Client: The target is a bacterial NIPSNAP protein, or possibly one domain of it: MPFLVRAFPVLPGKENQLRQMATELAGPRTESVGGFYRNLGVSHESWFLQKTPQGDFIIVITQIDNAEKRAEEYAVRDDGFTEWFKARVRSLSGIDPDTQPLGPPTEQIFEWKPR

The starting nanobody, numbered sequentially along its chain, is: QVQLQESGGGLVMTGGSLRLSCAVSGRAFDSLVVAWFRQAPGKEREFVSGMLVGWGSTYSADSVKDRFTISRDKTKNTVYLQMNSLKPEDTAVYYCAASENYGAFFEGKPSEFDYWGQGTQVTVSS

Predicted starting complex, target first:
């Protein structure tokens, strides 16, 4: 049930490479990323690119239990797919997923649901 | 508001290393963009490396990205520039700068930064 919502910077000039990563995850890497998310307890993840005149962010929405524990597990994993994923995160966002995989925390301040 | 103090400059031989430090005063450290700029004699101030502190996201100029690494210590409110494999063309005054506007991280222009340190000299000899 819990959603983890994060925004990460997209480094200048990296939009096309980010879109290529998404295409690769939806195509030839679909089974690998499926296994990766399942192992981390992720039931849903979506990426939204927000473009602004002053810089771009990717907004990541993840449905996951115990996100802090799972982020620690992700940070120490070194299998081939995880290392590929982390390398893309580093080059596209400048973030080091081994040390700060979640970025600054967010707080849900409103939610509406149908009955 | 925000105050910056650089240290760690000096004279070093070609191929050597230095680590610059930028101590940032204030409780806003995690909300800042912090960047290193340098200015060689007769040249304009140029971007070296920058950090969106709250994310730990970093970005470096192509000319230095394989040799220089920007990092931070949140417990000391300090940003570092590790400079390896130094060359004579790296000789400059190095400035630490900060901005409260995240746009400064993406643009990397001196005009986007409101707070500046006094600079520290780095001299690389043959």
């Amino acid at each position: 049930m819990p959603f983890l919502v994060r925004a990460f910077p997209v480094l200048p000039g990296k939009e096309n490479q980010l879109r290529q990563m998404a295409t690769e995850l939806a195509g030839p890497r679909t089974e690998s990323v499926g296994g990766f998310y399942r192992n981390l307890g992720v039931s849903h993840e979506s990426w939204f690119l927000q473009k602004t005149p002053q810089g771009d962010f990717i907004i990541v929405i993840t449905q996951i239990d115990n996100a802090e524990k799972r982020a620690e597990e992700y940070a120490v994993r070194d299998d081939g797919f995880t290392e590929w994923f982390k390398a893309r995160v580093r080059s596209l966002s400048g973030i080091d997923p081994d040390t700060q995989p979640l970025g600054p925390p967010t707080e849900q301040i409103f939610e509406w649901k149908p009955r | 508001q925000v105050q910056l103090q650089e240290s760690g400059g000096g004279l070093v031989m070609t191929g050597g290393s230095l680590r610059l430090s930028c101590a940032v005063s204030g409780r806003a450290f995690d909300s800042l963009v912090v960047a290193w700029f340098r200015q060689a004699p007769g040249k304009e101030r140029e971007f070296v490396s920058g950090m969106l502190v709250g994310w730990g996201s970093t970005y470096s100029a192509d000319s230095v990205k394989d040799r220089f690494t920007i990092s931070r210590d949140k417990t000391k409110n300090t940003v570092y520039l590790q400079m390896n494999s130094l060359k004579p063309e790296d000789t400059a005054v190095y400035y630490c700068a900060a901005s409260e506007n995240y746009g400064a991280f993406f643009e990397g222009k001196p005009s986007e930064f409101d707070y500046w340190g006094q600079g520290t000299q780095v001299t690389v000899s043959s």

Consultant: The structures, and every gain, loss or neutral effect, are computational estimates rather than measurements.

Client: Can the binder substitutions L52K and F106E be regarded as beneficial for engaging the target?

Consultant: No, they are predicted to be highly detrimental. L52 in CDR2 rests on target P9, and F106 in CDR3 lies against target P9, Q54, G55 and F57. With both charged, no reliable bound structure emerges. Charges probably suit this largely nonpolar patch poorly, though either substitution could be responsible.

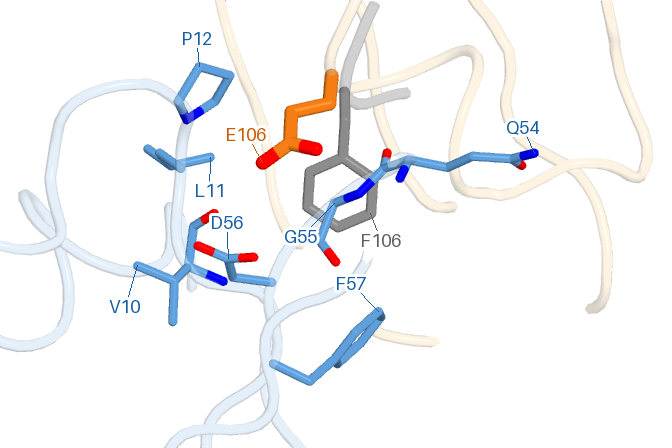
F106E overlaid on the earlier pose near target Q54, G55 and F57, with the old side chain gray, the new one orange and target residues blue. Throughout, dashed lines are the polar contacts of just the one model drawn; the description keeps to bonds found in a majority of the models.

Client: Are G56V and Y59F, both in CDR2, bad news for binding?

Consultant: No, the prediction is good news. Glycine only grazes target G94 and Q100, whereas valine sits against Q100, and binder W55 and S57 gain contact with target I95. F59 keeps target L11 but loses P12. This step alone cannot divide the credit, and both are carried forward.

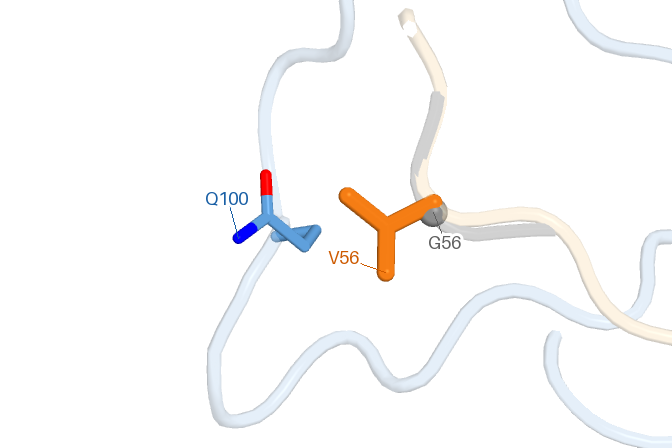
G56V beside target Q100.

Client: Rate E107K as positive, negative or null for affinity.

Consultant: Positive, by the prediction, so it joins the best design so far. This CDR3 glutamate has no steady contact, and lysine just brushes target P53 and Q54. So little contact hardly explains the gain; the charge reversal may matter, but no salt bridge appears.

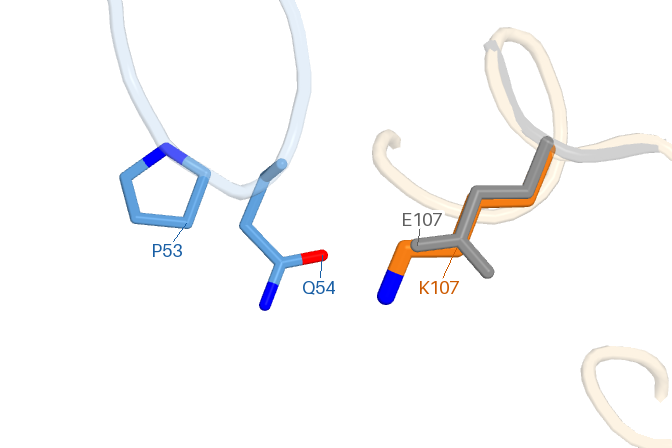
E107K with target P53 and Q54.

Client: Is G54V an upgrade over the best design so far?

Consultant: No, it is a predicted sideways move and is not kept. In CDR2, valine settles against target P104, which glycine scarcely reaches. There seems to be room here, but filling it earns nothing apparent.

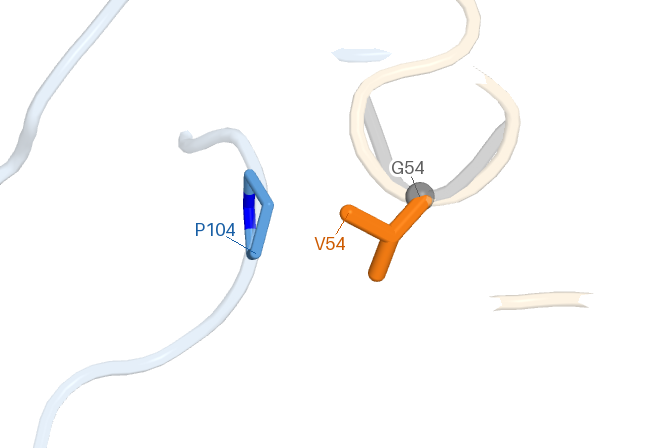
G54V beside target P104.

Client: Can V56Y with S57R be considered beneficial?

Consultant: No, the pair is computed to be severely detrimental. Binder V56 contacts target Q100, while binder S57 hydrogen-bonds to the backbone of target S93 and touches I95. The variant has no dependable pose. Both replacements are much larger, so crowding by either is plausible.

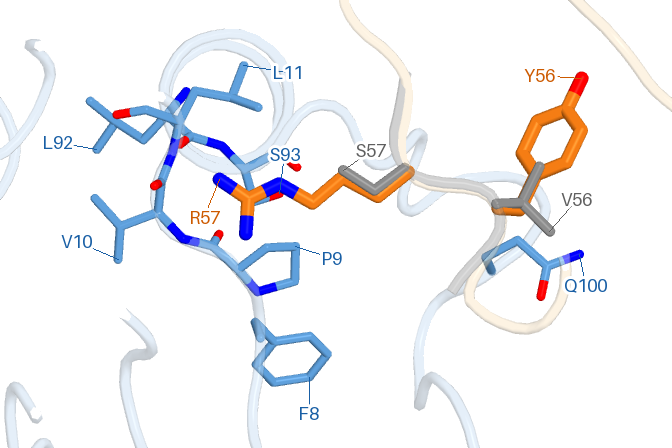
S57R and V56Y overlaid on the earlier pose near target L92, S93 and Q100.

Client: Is F59Y bad news for the binder?

Consultant: No, it is predicted good news, and the tyrosine stays. Phenylalanine touches only target L11; restoring the hydroxyl brings back P12 too, perhaps through extra reach. This suggests that the earlier paired gain comes from G56V, despite Y59F.

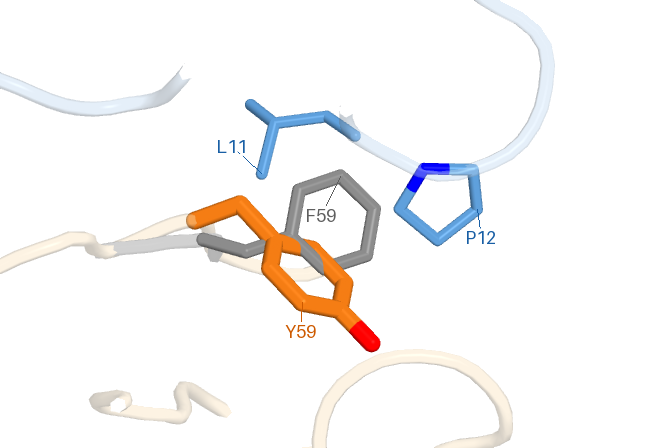
F59Y with target L11 and P12.

Client: How does L52P rate for affinity?

Consultant: Strongly negative, most likely. In the best design so far, binder L52 lies against target P9 and F57, and with proline the model cannot place the binder with confidence. Proline has less reach and no backbone NH, so it may both remove packing and distort CDR2.

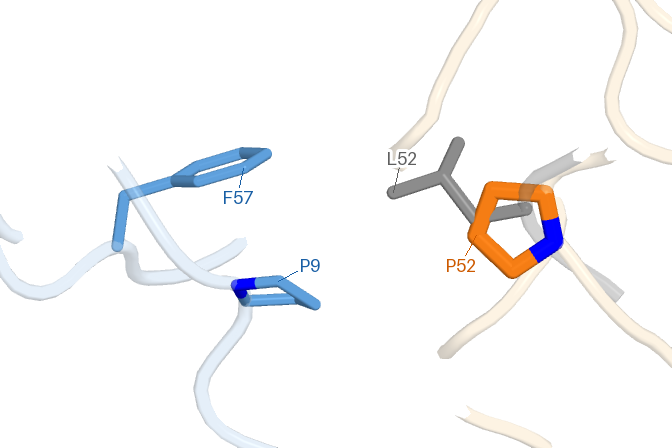
L52P overlaid on the earlier pose with target P9 and F57.

Client: Is V56G plus K107T an upgrade?

Consultant: No, it is a large predicted downgrade. Glycine again only skims target G94 and Q100, threonine loses the light touch on target P53 and Q54, and binder S57 leaves target I95. Binder G54 and framework R72 form hydrogen bonds to Q100, apparently without compensating. Both favored residues go at once, so their shares are unknown.

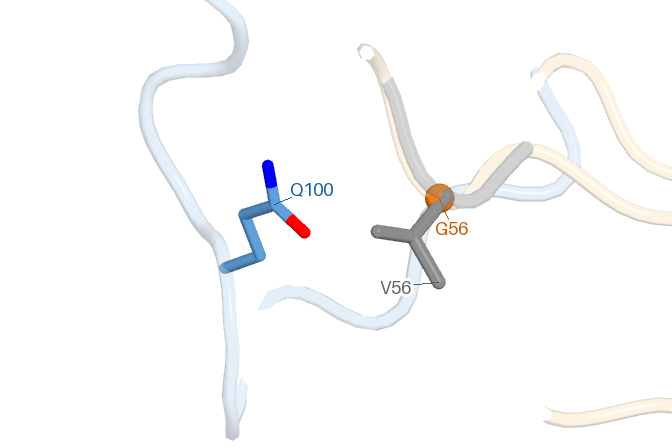
V56G beside target Q100.

Client: Do T58P and Y59W benefit engagement of the target?

Consultant: No, they are expected to harm it greatly, leaving no trustworthy pose. Binder T58 makes a backbone-to-backbone hydrogen bond with target G94, and Y59 covers target L11 and P12. Proline could disrupt that backbone pairing, or tryptophan could be too bulky.

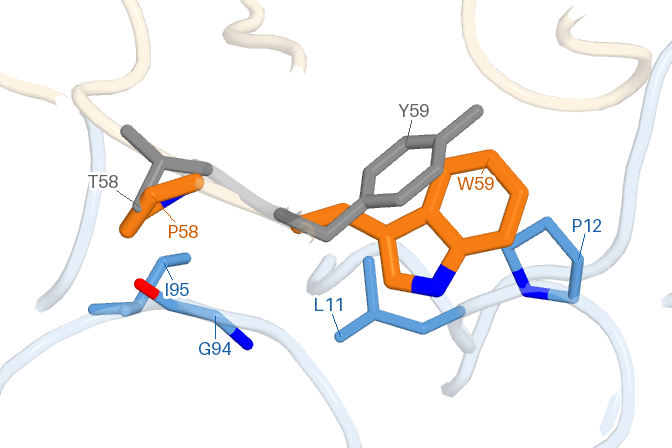
Y59W and T58P with target L11, P12, G94 and I95.

Client: Is G103R bad news for binding?

Consultant: Neither good nor bad in the prediction, so glycine stays. The CDR3 arginine turns a glancing contact with target Q54 into real packing, but binder Y102 loses its contact with target F57. The two effects may cancel.

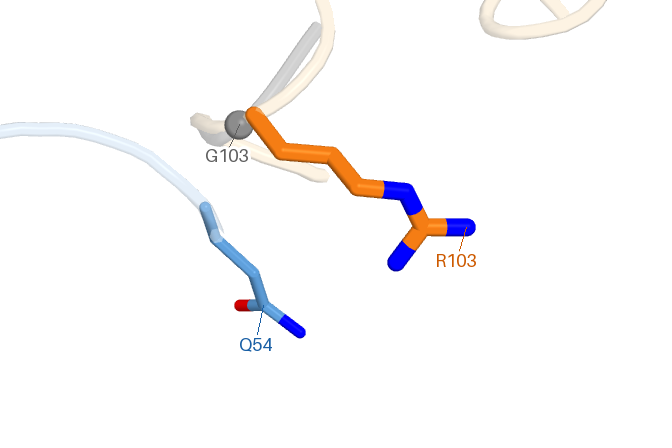
G103R beside target Q54.

Client: Rate V56A together with Y59F.

Consultant: Negative, as modelled. Alanine still contacts target Q100, while F59 keeps target L11 and gives up P12. Phenylalanine already compares poorly with tyrosine there, so it is unclear whether shrinking the valine adds to the loss.

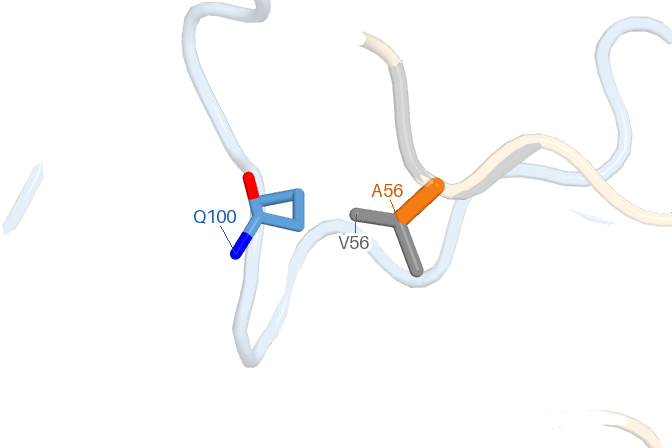
V56A beside target Q100.

Client: Do G103K and F106S upgrade the best design so far?

Consultant: No, the predicted downgrade is steep, and no convincing complex forms. Binder G103 hardly meets target Q54, whereas F106 spans target P9, Q54, G55 and F57. Since position 103 tolerates arginine, losing the ring is the likelier cause, though this step does not isolate it.

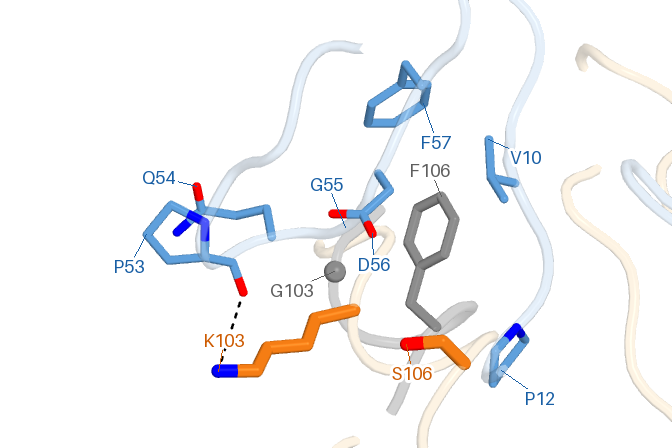
F106S and G103K near target P53, Q54, G55 and F57.

Client: Can W55L be regarded as beneficial?

Consultant: No, it is predicted to be very detrimental. This CDR2 tryptophan hydrogen-bonds to the backbone of target A7 and lies against target F8, P9, F57, I95 and P104. Leucine retains only P9 and P104, adding a hydrogen bond from its backbone to target Q100. Being hydrophobic seems insufficient without the indole's breadth and NH donor.

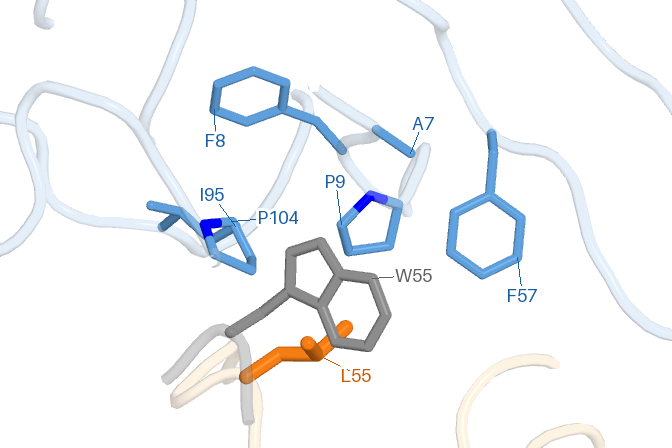
W55L with target A7, F8, P9, F57, I95 and P104.

Client: And is F105L bad news?

Consultant: Yes, very bad news for predicted binding. F105 in CDR3 rests on target L11, and with leucine the pose becomes uncertain. That contact alone does not explain so large a loss; the ring may also support the loop's shape.

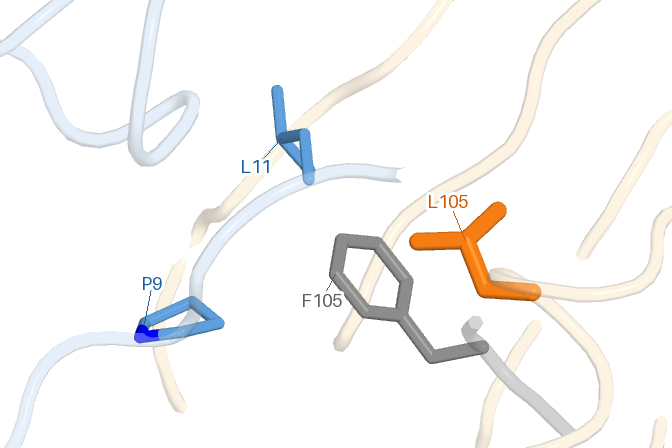
F105L with target P9 and L11.

Client: Positive, negative or null for G103H with F106I?

Consultant: Heavily negative, according to the model, which finds no secure placement. Histidine replaces a glycine at the fringe of target Q54, and isoleucine replaces the ring covering target P9, Q54, G55 and F57. A branched side chain may be a poor stand-in for a flat ring, but histidine could contribute too.

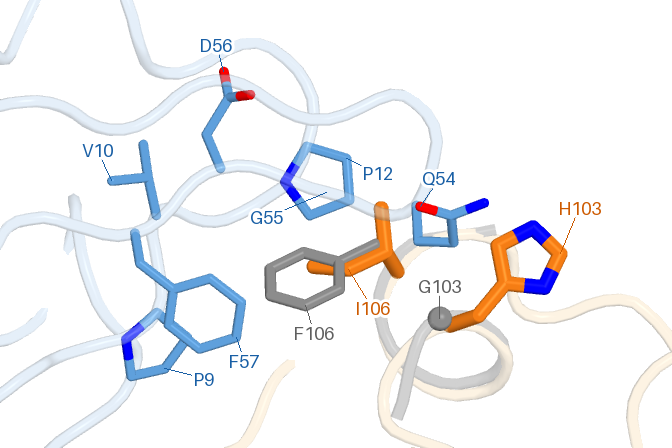
F106I and G103H near target P9, Q54, G55 and F57.

Client: Is Y102K an upgrade?

Consultant: No, it is a major computed downgrade. Y102 in CDR3 leans on target F57, and the lysine variant has no reliable pose. The G103R variant loses that contact without a net cost, so the trouble may lie in placing a charge here or in unsettling the loop.

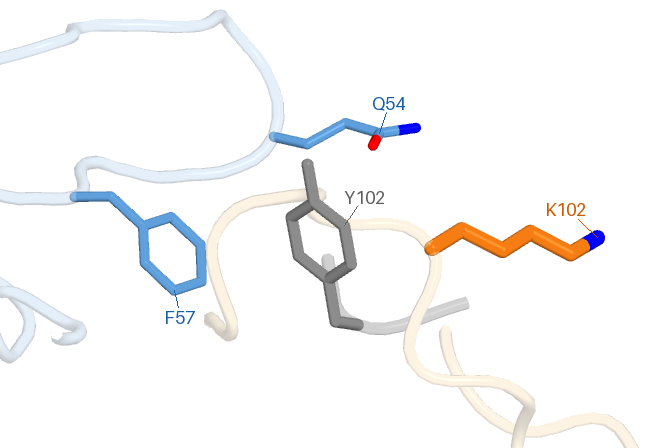
Y102K overlaid on the earlier pose with target Q54 and F57.

Client: Is F106K beneficial for engagement?

Consultant: No, it is predicted to be sharply detrimental. Lysine replaces the ring lying on target P9, Q54, G55 and F57, and the binder can no longer be placed dependably. This isolates position 106, and a need for its broad nonpolar face would also fit the glutamate, serine and isoleucine variants.

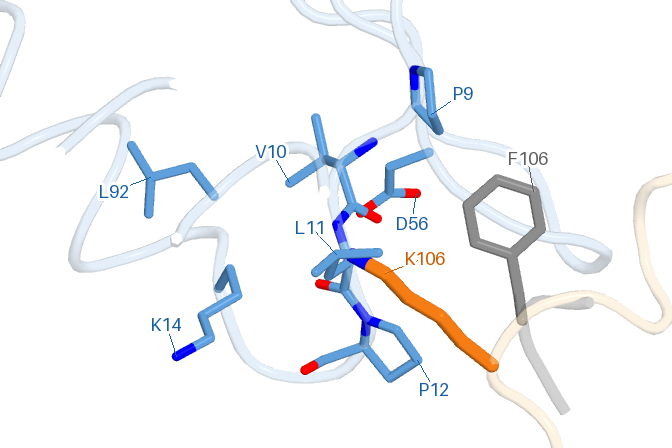
F106K overlaid on the earlier pose near target P9, V10, L11 and D56.

Client: Are V56A and S57G bad news?

Consultant: Yes, the prediction is far worse, with no credible pose. Binder V56 meets target Q100, and binder S57 touches target I95 and hydrogen-bonds to the S93 backbone. The other V56A variant keeps its pose, which casts suspicion on losing the serine or loosening the loop, though neither substitution is tested alone.

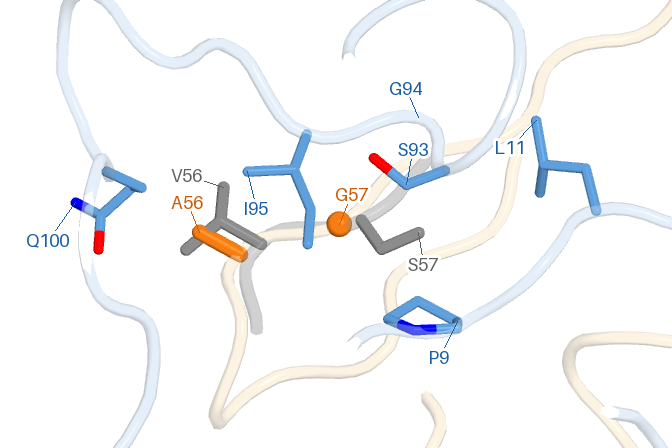
S57G and V56A near target S93, G94, I95 and Q100.

Client: Which design is best overall?

Consultant: The starting nanobody with G56V and E107K. Its predicted binding is far better than at the start, and its interface is modelled with confidence.

Its sequence is: QVQLQESGGGLVMTGGSLRLSCAVSGRAFDSLVVAWFRQAPGKEREFVSGMLVGWVSTYSADSVKDRFTISRDKTKNTVYLQMNSLKPEDTAVYYCAASENYGAFFKGKPSEFDYWGQGTQVTVSS

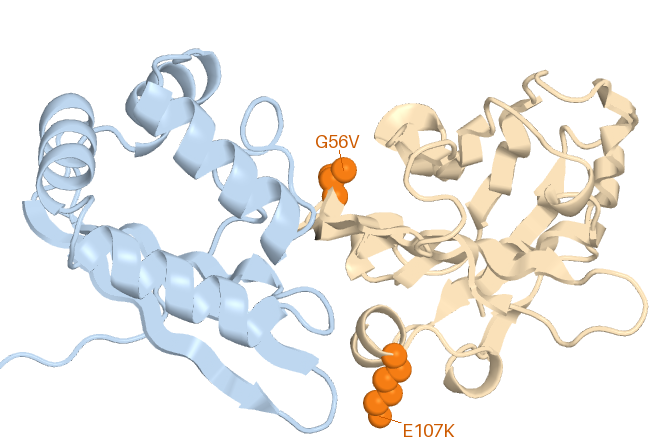
The final complex, with the target pale blue, the binder pale orange and side chains that differ from the start as orange spheres.

Client: What does this target want from a binder?

Consultant: The predictions favor nonpolar, mostly aromatic cover around target P9, L11 and F57. In CDR2 that means leucine at 52, tryptophan at 55, which also bonds to the target A7 backbone, and tyrosine at 59, reaching target L11 and P12. In CDR3 it means keeping the rings of Y102, F105 and F106.

They also favor a compact valine at binder 56 against target Q100, followed by S57 and T58 hydrogen-bonding to the backbone of target S93 and G94. At the edge, lysine is preferred to glutamate at binder 107, while extra contact from valine at 54 or arginine at 103 brings no predicted benefit.

They argue against lysine at binder 102 or 106, leucine in place of the rings at 55 or 105, and proline at 52. On the weaker evidence of paired substitutions, they also discourage a charge at 52, bulky residues at 56 and 57, glycine at 57, and proline at 58 with tryptophan at 59.